A Tryptophan Among Acids: Binder Swaps on an MmcQ/YjbR Family Protein

A single tryptophan stands out in this site, a broad aromatic surface in a neighborhood made mostly of acids. The target is an MmcQ/YjbR family DNA-binding protein from Brevundimonas, and the sequence shown may be one domain of it. The binder is a small helical protein of 94 residues. No laboratory binding measurements enter this account: structures and outcomes alike are computed.

Target sequence: MTKDEVDALIMALPGAEHSTAYGQPCWRIAGKFLTRLRAEDDSLALDVGSIERRDMLVEVDPEVFHITDHYRPYAYALIRIERVDPDWLKAELASRWRKVALAKLRKAHPEMAEAG

Starting binder sequence: QASAAAVEELEDAVLVFLLRLKRQPPGDVEKLKEALEKFAGFFARRLVEGLGMSPEDAERIKSRFLRLAEKFYGIEDRDELREFVREFFEEVLQ

Computed backbone of the complex, before any changes:
Amino acid sequence: MTKDEVDALIMALPGAEHSTAYGQPCWRIAGKFLTRLRAEDDSLALDVGSIERRDMLVEVDPEVFHITDHYRPYAYALIRIERVDPDWLKAELASRWRKVALAKLRKAHPEMAEAG
Amino acid sequence: QASAAAVEELEDAVLVFLLRLKRQPPGDVEKLKEALEKFAGFFARRLVEGLGMSPEDAERIKSRFLRLAEKFYGIEDRDELREFVREFFEEVLQ
């Protein structure tokens, strides 16, 4: 995926906005941090739910999923946008949205809140 | 019900692996065999650790996955692939 394709995919999420975190560009969901694109390797830093799941993704597909030592204690995977399957990423972003979005936003978008 | 999240993670792992194979098909049969064996070892370990299966049951399911591997490869449509993976897990995890 290109950077523009990734941006379009994220910006389709309800409440998505361009923002900053620690002086770097990121995406937020109604003010809550969602993800950012790393300039170093064009990887999304995305919370994938658990360290166990992060380790699984890295083991199964290391060309797409990786970490650095900085991320080791966190449930973040680094996702190379050039290699990731777009449908997989769309589903993963929707899953993260369901965890980041506050209850009012989730109630306003029941199809998104219940998509599995 | 406690294993529902673990089942979903294993379904996702199989899907991610199959998407990897389709993105970069192995150049020859030996590379395909190596990729399948490596994933099969990971898969069996996760069945034991994630679902609490006996090693014997995990090996049975791993062997069934390997026998179906060429059918997974033949599915071009992503939605059909996701459905096939879900049906596989429904069948083997009764």
């Amino acid at each position: 995926m290109t950077k523009d394709e990734v941006d379009a995919l994220i910006m389709a999420l309800p409440g998505a906005e361009h923002s900053t975190a620690y002086g770097q560009p990121c995406w937020r969901i109604a003010g809550k941090f969602l993800t950012r694109l790393r300039a170093e390797d064009d990887s999304l830093a995305l919370d994938v739910g658990s360290i166990e799941r992060r380790d699984m993704l890295v083991e199964v597909d290391p060309e797409v999923f990786h970490i650095t030592d900085h991320y080791r204690p966190y449930a973040y995977a680094l996702i190379r946008i050039e290699r990731v399957d777009p449908d997989w990423l769309k589903a993963e972003l929707a899953s993260r949205w369901r965890k980041v979005a506050l209850a009012k936003l989730r109630k306003a978008h029941p199809e998104m809140a219940e998509a599995g | 019900q406690a294993s529902a999240a673990a089942v979903e993670e294993l379904e996702d792992a199989v899907l991610v692996f199959l998407l990897r194979l389709k993105r970069q098909p192995p150049g020859d049969v030996e590379k395909l065999k190596e990729a399948l064996e490596k994933f099969a070892g990971f898969f069996a370990r996760r069945l034991v650790e994630g679902l609490g299966m006996s090693p014997e049951d995990a090996e049975r399911i791993k062997s069934r996955f390997l026998r179906l591997a060429e059918k997974f490869y033949g599915i071009e449509d992503r939605d059909e692939l996701r459905e096939f993976v879900r049906e596989f897990f429904e069948e083997v995890l009764q």

The tryptophan is the target's W88. Around it lie the target's acids E52, D55, E59, D61, E63 and D85, a basic pair, R53 and R83, and a nonpolar patch that includes M56, L57 and V60. The starting binder meets this surface mainly with helices 1 and 2. From helix 1, its V16 and L19 rest against W88, A13 touches M56, D12 forms a salt bridge with R53, and R23 forms salt bridges with D61 and E63. From helix 2, F39 and F42 cover V60, while R45 pairs with E59. On helix 4, R78 pairs with D85. Each variant below is compared with the best design so far.

1. The first swap is A5E, near the start of the binder's helix 1. The A5E variant is predicted to engage the target more strongly than the starting design does, by a plain margin. Neither the original alanine nor the new glutamate holds a steady contact with the target, so the contacts do not explain the gain. A5E is carried forward.

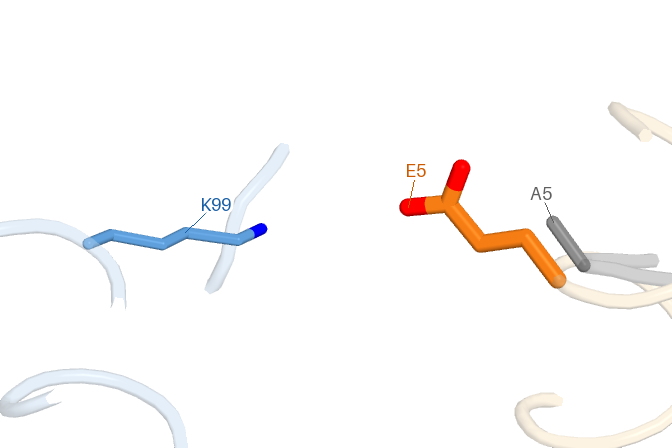
Close-up of A5E, with the old side chain in gray, the new one in orange and the target's K99 in blue. The close-ups each come from a single predicted structure, whose polar contacts are dashed; the discussion ignores those that don't recur across predictions.

2. The next swap is F42I, on the binder's helix 2. Taken on its own, F42I is predicted to favor binding, again plainly. The phenylalanine lies against the target's M56, E59 and V60; the isoleucine keeps only the contact with E59. The side chain remains nonpolar, as the neighboring patch might prefer, but fewer contacts do not account for an improvement. F42I joins A5E in the best design so far.

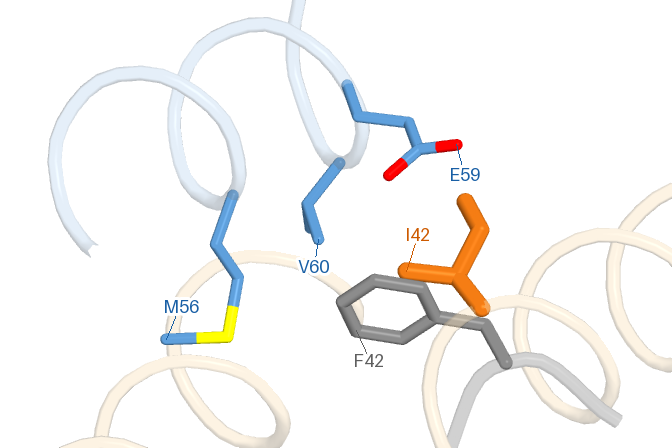
Close-up of F42I beside the target's M56, E59 and V60.

3. R78E replaces a basic residue with an acidic one on the binder's helix 4. The binder bearing R78E is predicted to underperform the best design so far by a wide margin. Before the swap, R78 forms salt bridges with the target's D85 and D87; afterward, the model settles on no reliable placement of the binder. The likely reason is charge: the swap removes a positive partner for two aspartates. R78 is kept.

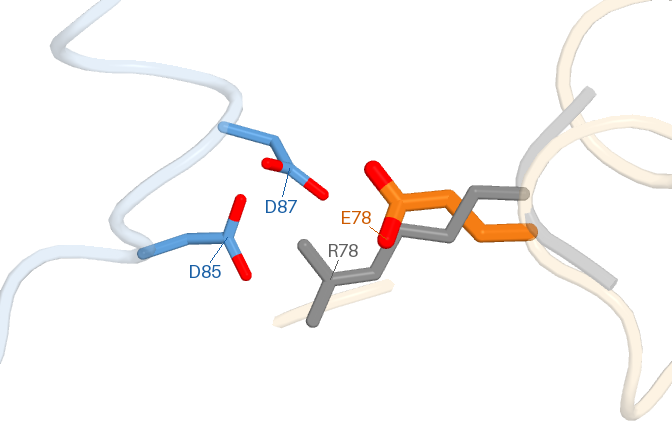
Close-up of R78E, laid onto the earlier design's pose, beside the target's D85 and D87.

4. R23F puts an aromatic ring near the end of the binder's helix 1. This variant is predicted to engage the target far less strongly than the best design so far. The arginine bridges to two target acids, D61 and E63, whereas the phenylalanine variant has no dependable docked arrangement. Phenylalanine carries no charge with which to answer those acids, which probably matters here. R23 stays.

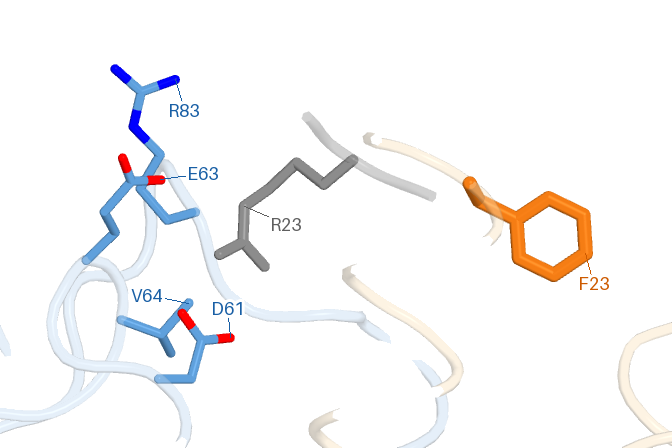
Close-up of R23F, laid onto the earlier design's pose, beside the target's D61, E63, V64 and R83.

5. R20A shortens a side chain one turn earlier on the binder's helix 1. On its own, R20A appears to disfavor binding in the predictions, plainly though not drastically. The arginine's side chain hydrogen-bonds to the backbone of the target's V60 and also rests against D61. Alanine retains a contact with D61 but cannot make the hydrogen bond, and that loss may explain the decline. R20 is retained.

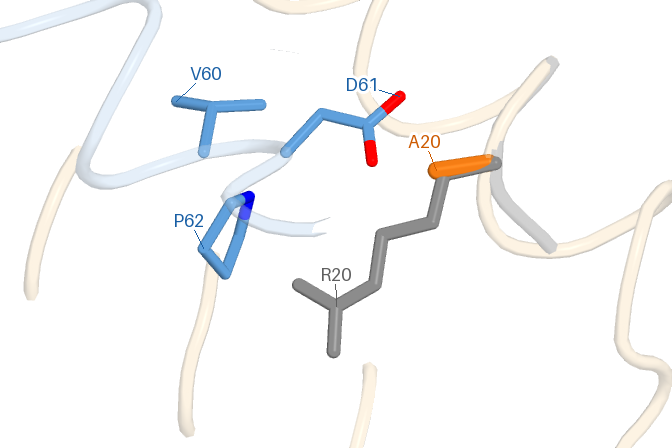
Close-up of R20A beside the target's V60, D61 and P62.

6. L19N exchanges a nonpolar side chain for a polar one on the binder's helix 1. The binder bearing L19N is predicted to outperform the best design so far by a wide margin. Both leucine and asparagine touch the target's D85, and a polar side chain plausibly suits that acid better. The surroundings shift too: D12 gives up its hydrogen bond to W88, V16 leaves W88, and E9 leaves R53, while D12 and V16 now meet M56 and V16 also reaches L57. L19N is carried forward with A5E and F42I.

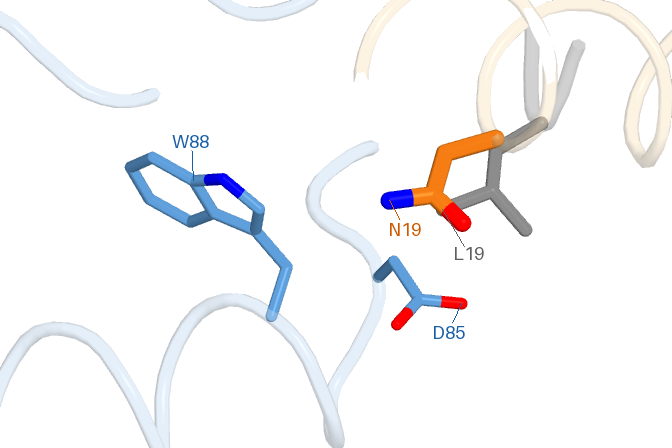
Close-up of L19N beside the target's D85 and W88.

7. E49K reverses a charge on the binder's helix 2. The variant is predicted to engage the target about as strongly as the best design so far. Neither glutamate nor lysine makes a steady contact with the target, which fits the absence of a clear effect. The swap is not adopted.

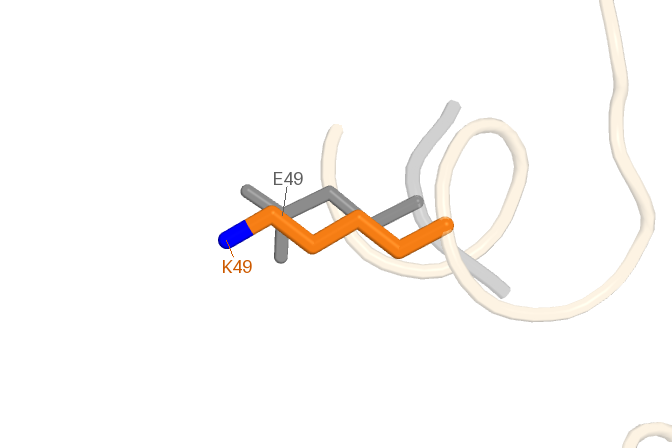
Close-up of E49K, with no target residue close enough to be drawn.

8. L68V trims a nonpolar side chain on the binder's helix 3. Taken alone, L68V is predicted to disfavor binding strongly. Position 68 touches nothing on the target before or after, yet contacts elsewhere change: D12 and V16 leave M56, V16 leaves L57, and the earlier contacts of D12 and V16 with W88 and of E9 with R53 return. The smaller side chain may act indirectly, through the binder's own packing, but the contacts cannot prove it. L68 remains.

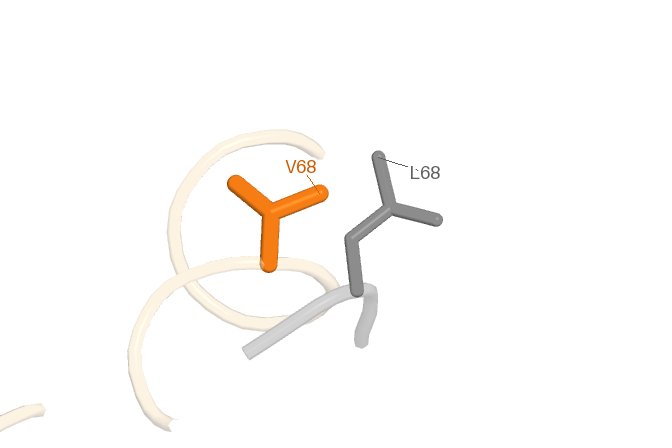
Close-up of L68V, with the old binder laid onto the new pose and no target residue close enough to be drawn.

9. R78S returns to helix 4, this time with a small, uncharged side chain. The binder bearing R78S is predicted to fall far short of the best design so far. In the current model, R78 itself has no steady target contact, and neither does the serine. V16 loses M56, while R23 gains a contact with R83 and Q24 a hydrogen bond to E63. Losing a positive charge on a binder that faces many acids may contribute, but the local contacts do not explain so large a drop. R78 is kept again.

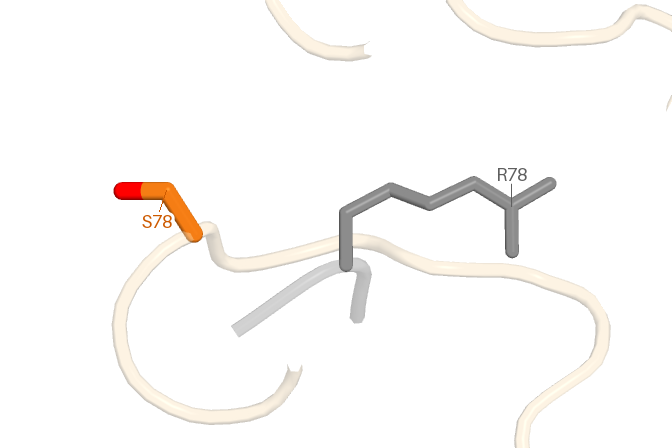
Close-up of R78S, with the old binder laid onto the new pose and no target residue close enough to be drawn.

10. G41D adds an acidic side chain on the binder's helix 2. In the predictions, this variant engages the target about as strongly as the best design so far. Neither residue has a steady target contact, so the interface offers no reason to expect a difference. Glycine stays in place.

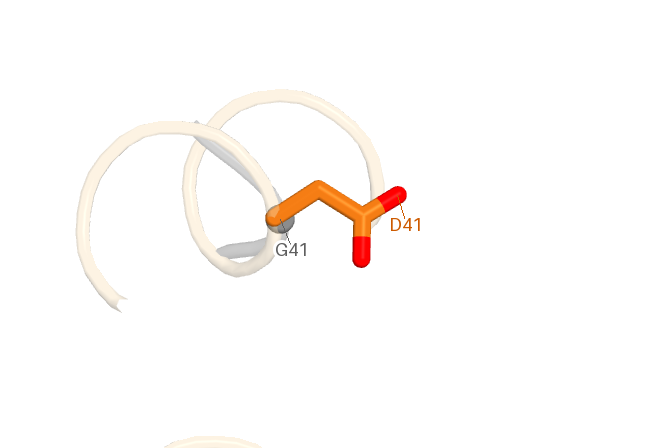
Close-up of G41D, with no target residue close enough to be drawn.

11. L66Y introduces a larger, more polar side chain on the binder's helix 3. By itself, L66Y is predicted to disfavor binding by a wide margin. The position has no steady target contact in either form, but D12 and V16 leave M56 and return to W88, E9 returns to R53, and the salt bridge from K22 to D85 disappears. An indirect effect of the tyrosine's size or polarity is possible, though not established. L66 stays.

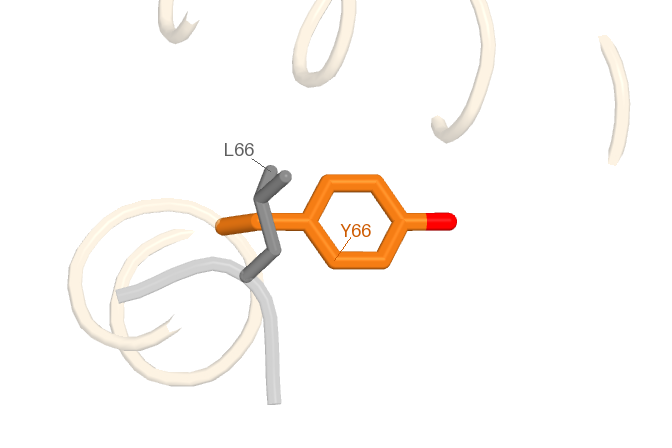
Close-up of L66Y, with the old binder laid onto the new pose and no target residue close enough to be drawn.

12. I42S revisits the helix 2 position now held by isoleucine. The binder bearing I42S is predicted to perform far worse than the best design so far. The isoleucine lies against the target's E59 and V60; with serine, no convincing docked arrangement emerges. Serine is small and polar, so it probably offers V60 too little nonpolar surface. I42 is retained.

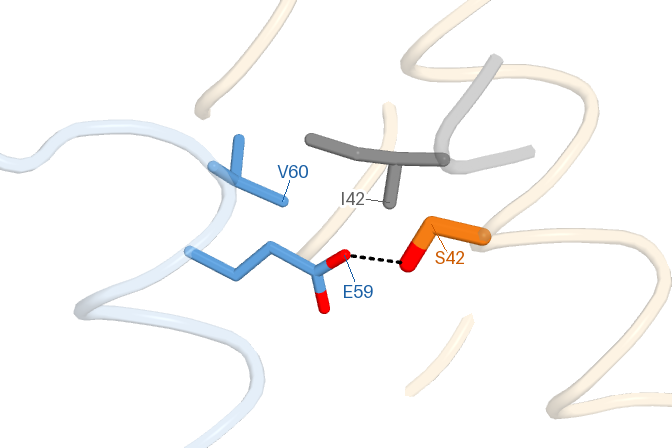
Close-up of I42S beside the target's E59 and V60.

13. K38R exchanges one basic residue for another on the binder's helix 2. The variant is predicted to engage the target about as strongly as the best design so far. The lysine only grazes E59 and P62, whereas the arginine's side chain hydrogen-bonds to the backbone of E59. Elsewhere, F17 loses its contact with V60, and R20 its hydrogen bond to that residue's backbone. These gains and losses may offset one another. K38 is kept.

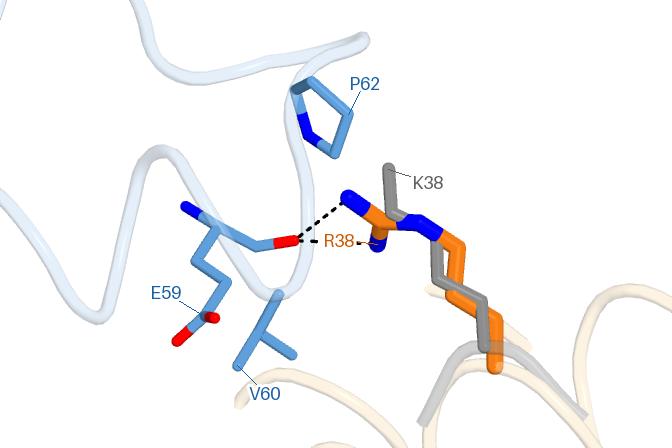
Close-up of K38R beside the target's E59, V60 and P62.

14. F39Y adds a hydroxyl group to an aromatic ring on the binder's helix 2. Considered alone, F39Y is predicted to disfavor binding strongly. The phenylalanine lies against the target's V60, but the tyrosine variant yields no trustworthy pose. Since the ring itself is preserved, the added polarity beside a nonpolar valine is the likelier problem. F39 remains.

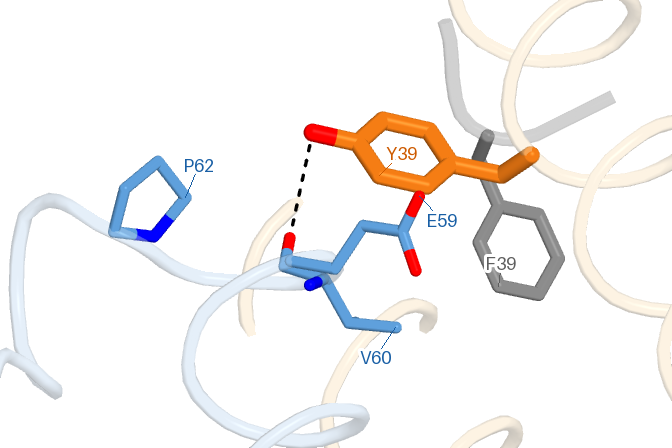
Close-up of F39Y beside the target's E59, V60 and P62.

15. L15I exchanges one branched nonpolar side chain for another on the binder's helix 1. The binder bearing L15I is predicted to perform much like the best design so far. Neither form holds a steady target contact, and the two side chains are alike in size and polarity. The swap is not carried forward.

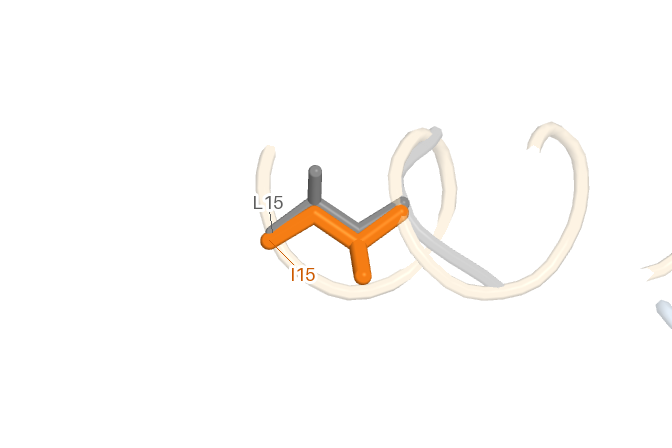
Close-up of L15I, with no target residue close enough to be drawn.

16. A13G removes a methyl group from the face of the binder's helix 1. The variant is predicted to engage the target far less strongly than the best design so far. Alanine sits against M56; glycine makes only marginal contact with M56 and V60, and V16 loses both M56 and L57. The missing nonpolar methyl may leave the target's methionine poorly covered. A13 is kept.

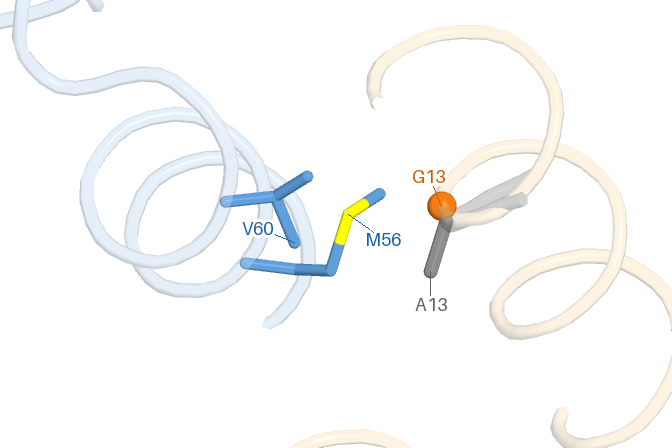
Close-up of A13G beside the target's M56 and V60.

17. E9D shortens an acidic side chain on the binder's helix 1. On its own, E9D appears binding-neutral in the predictions. The glutamate lies near the target's E52, a pairing of like charges, while the aspartate has no steady target contact. Relief from that repulsion might be expected to help, but no clear benefit appears. E9 stays.

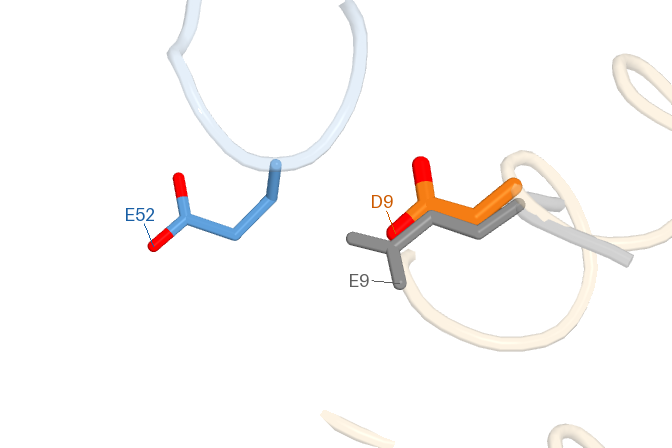
Close-up of E9D beside the target's E52.

18. A13R places a long, charged side chain where alanine meets the target. The binder bearing A13R is predicted to underperform the best design so far by a wide margin. Alanine's contact with M56 gives way to a model without a reliable pose. Arginine is probably too large and too polar for a place filled by a single methyl group. A13 is retained.

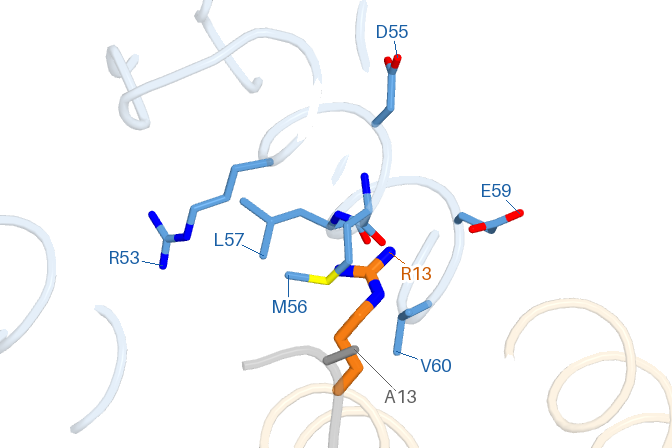
Close-up of A13R, laid onto the earlier design's pose, beside the target's R53, D55, M56, L57, E59 and V60.

19. R23N tests a shorter, polar but uncharged side chain on the binder's helix 1. The variant is predicted to engage the target far less strongly than the best design so far. The arginine's salt bridges with D61 and E63 have no counterpart in a dependable model of the asparagine variant. Polarity alone seems insufficient here; a positive charge is probably needed. R23 remains.

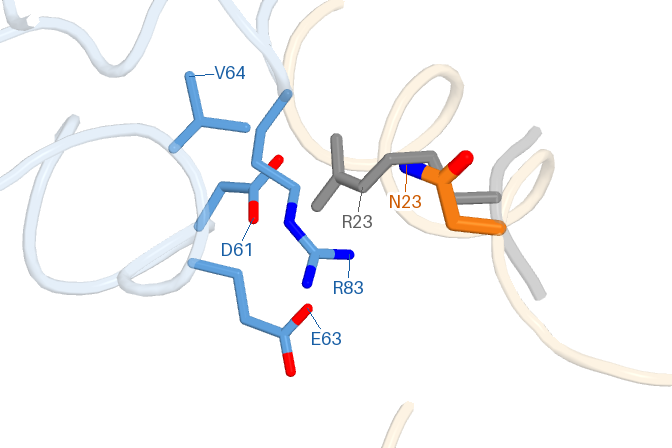
Close-up of R23N beside the target's D61, E63, V64 and R83.

The overall best design carries A5E, F42I and L19N, and is predicted to bind far better than the starting design.

Final binder sequence: QASAEAVEELEDAVLVFLNRLKRQPPGDVEKLKEALEKFAGIFARRLVEGLGMSPEDAERIKSRFLRLAEKFYGIEDRDELREFVREFFEEVLQ

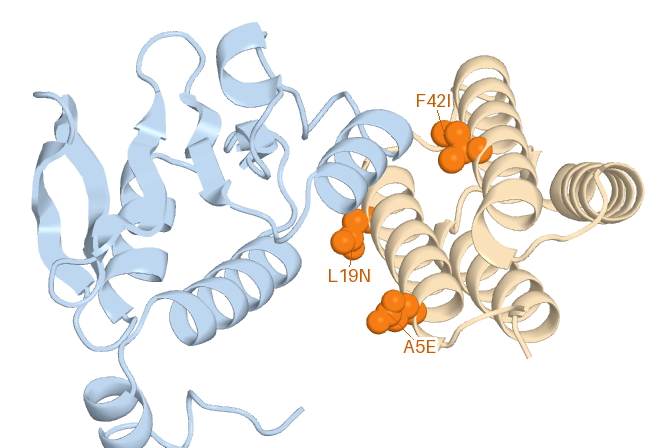
The whole final complex, with the target in pale blue, the binder in pale orange and the side chains that differ from the start as orange spheres.

The predictions favor a binder that answers this target's acids with positive charge and its nonpolar patch with closely fitted nonpolar groups. On helix 1, position 23 calls for arginine opposite D61 and E63: neither an aromatic nor an uncharged polar replacement serves. Arginine at position 20 is also favored, and asparagine is preferred to leucine at position 19, beside D85. Position 13 wants alanine against M56, with neither glycine nor arginine an adequate substitute.

On helix 2, position 39 favors phenylalanine over tyrosine beside V60, and position 42 favors isoleucine over both phenylalanine and serine. In the final model, V16 and F17 add nonpolar contacts, D12 pairs with R53, K22 with D85, and R45 and R46 with E59, but no swap tests these six positions directly.

Away from the interface, the predictions favor keeping L66, L68 and R78, though the contacts do not fully explain why, and glutamate at position 5, whose benefit is likewise unexplained. What to avoid is clearer: losing positive charge opposite the acids, adding polarity beside V60, and crowding or baring M56.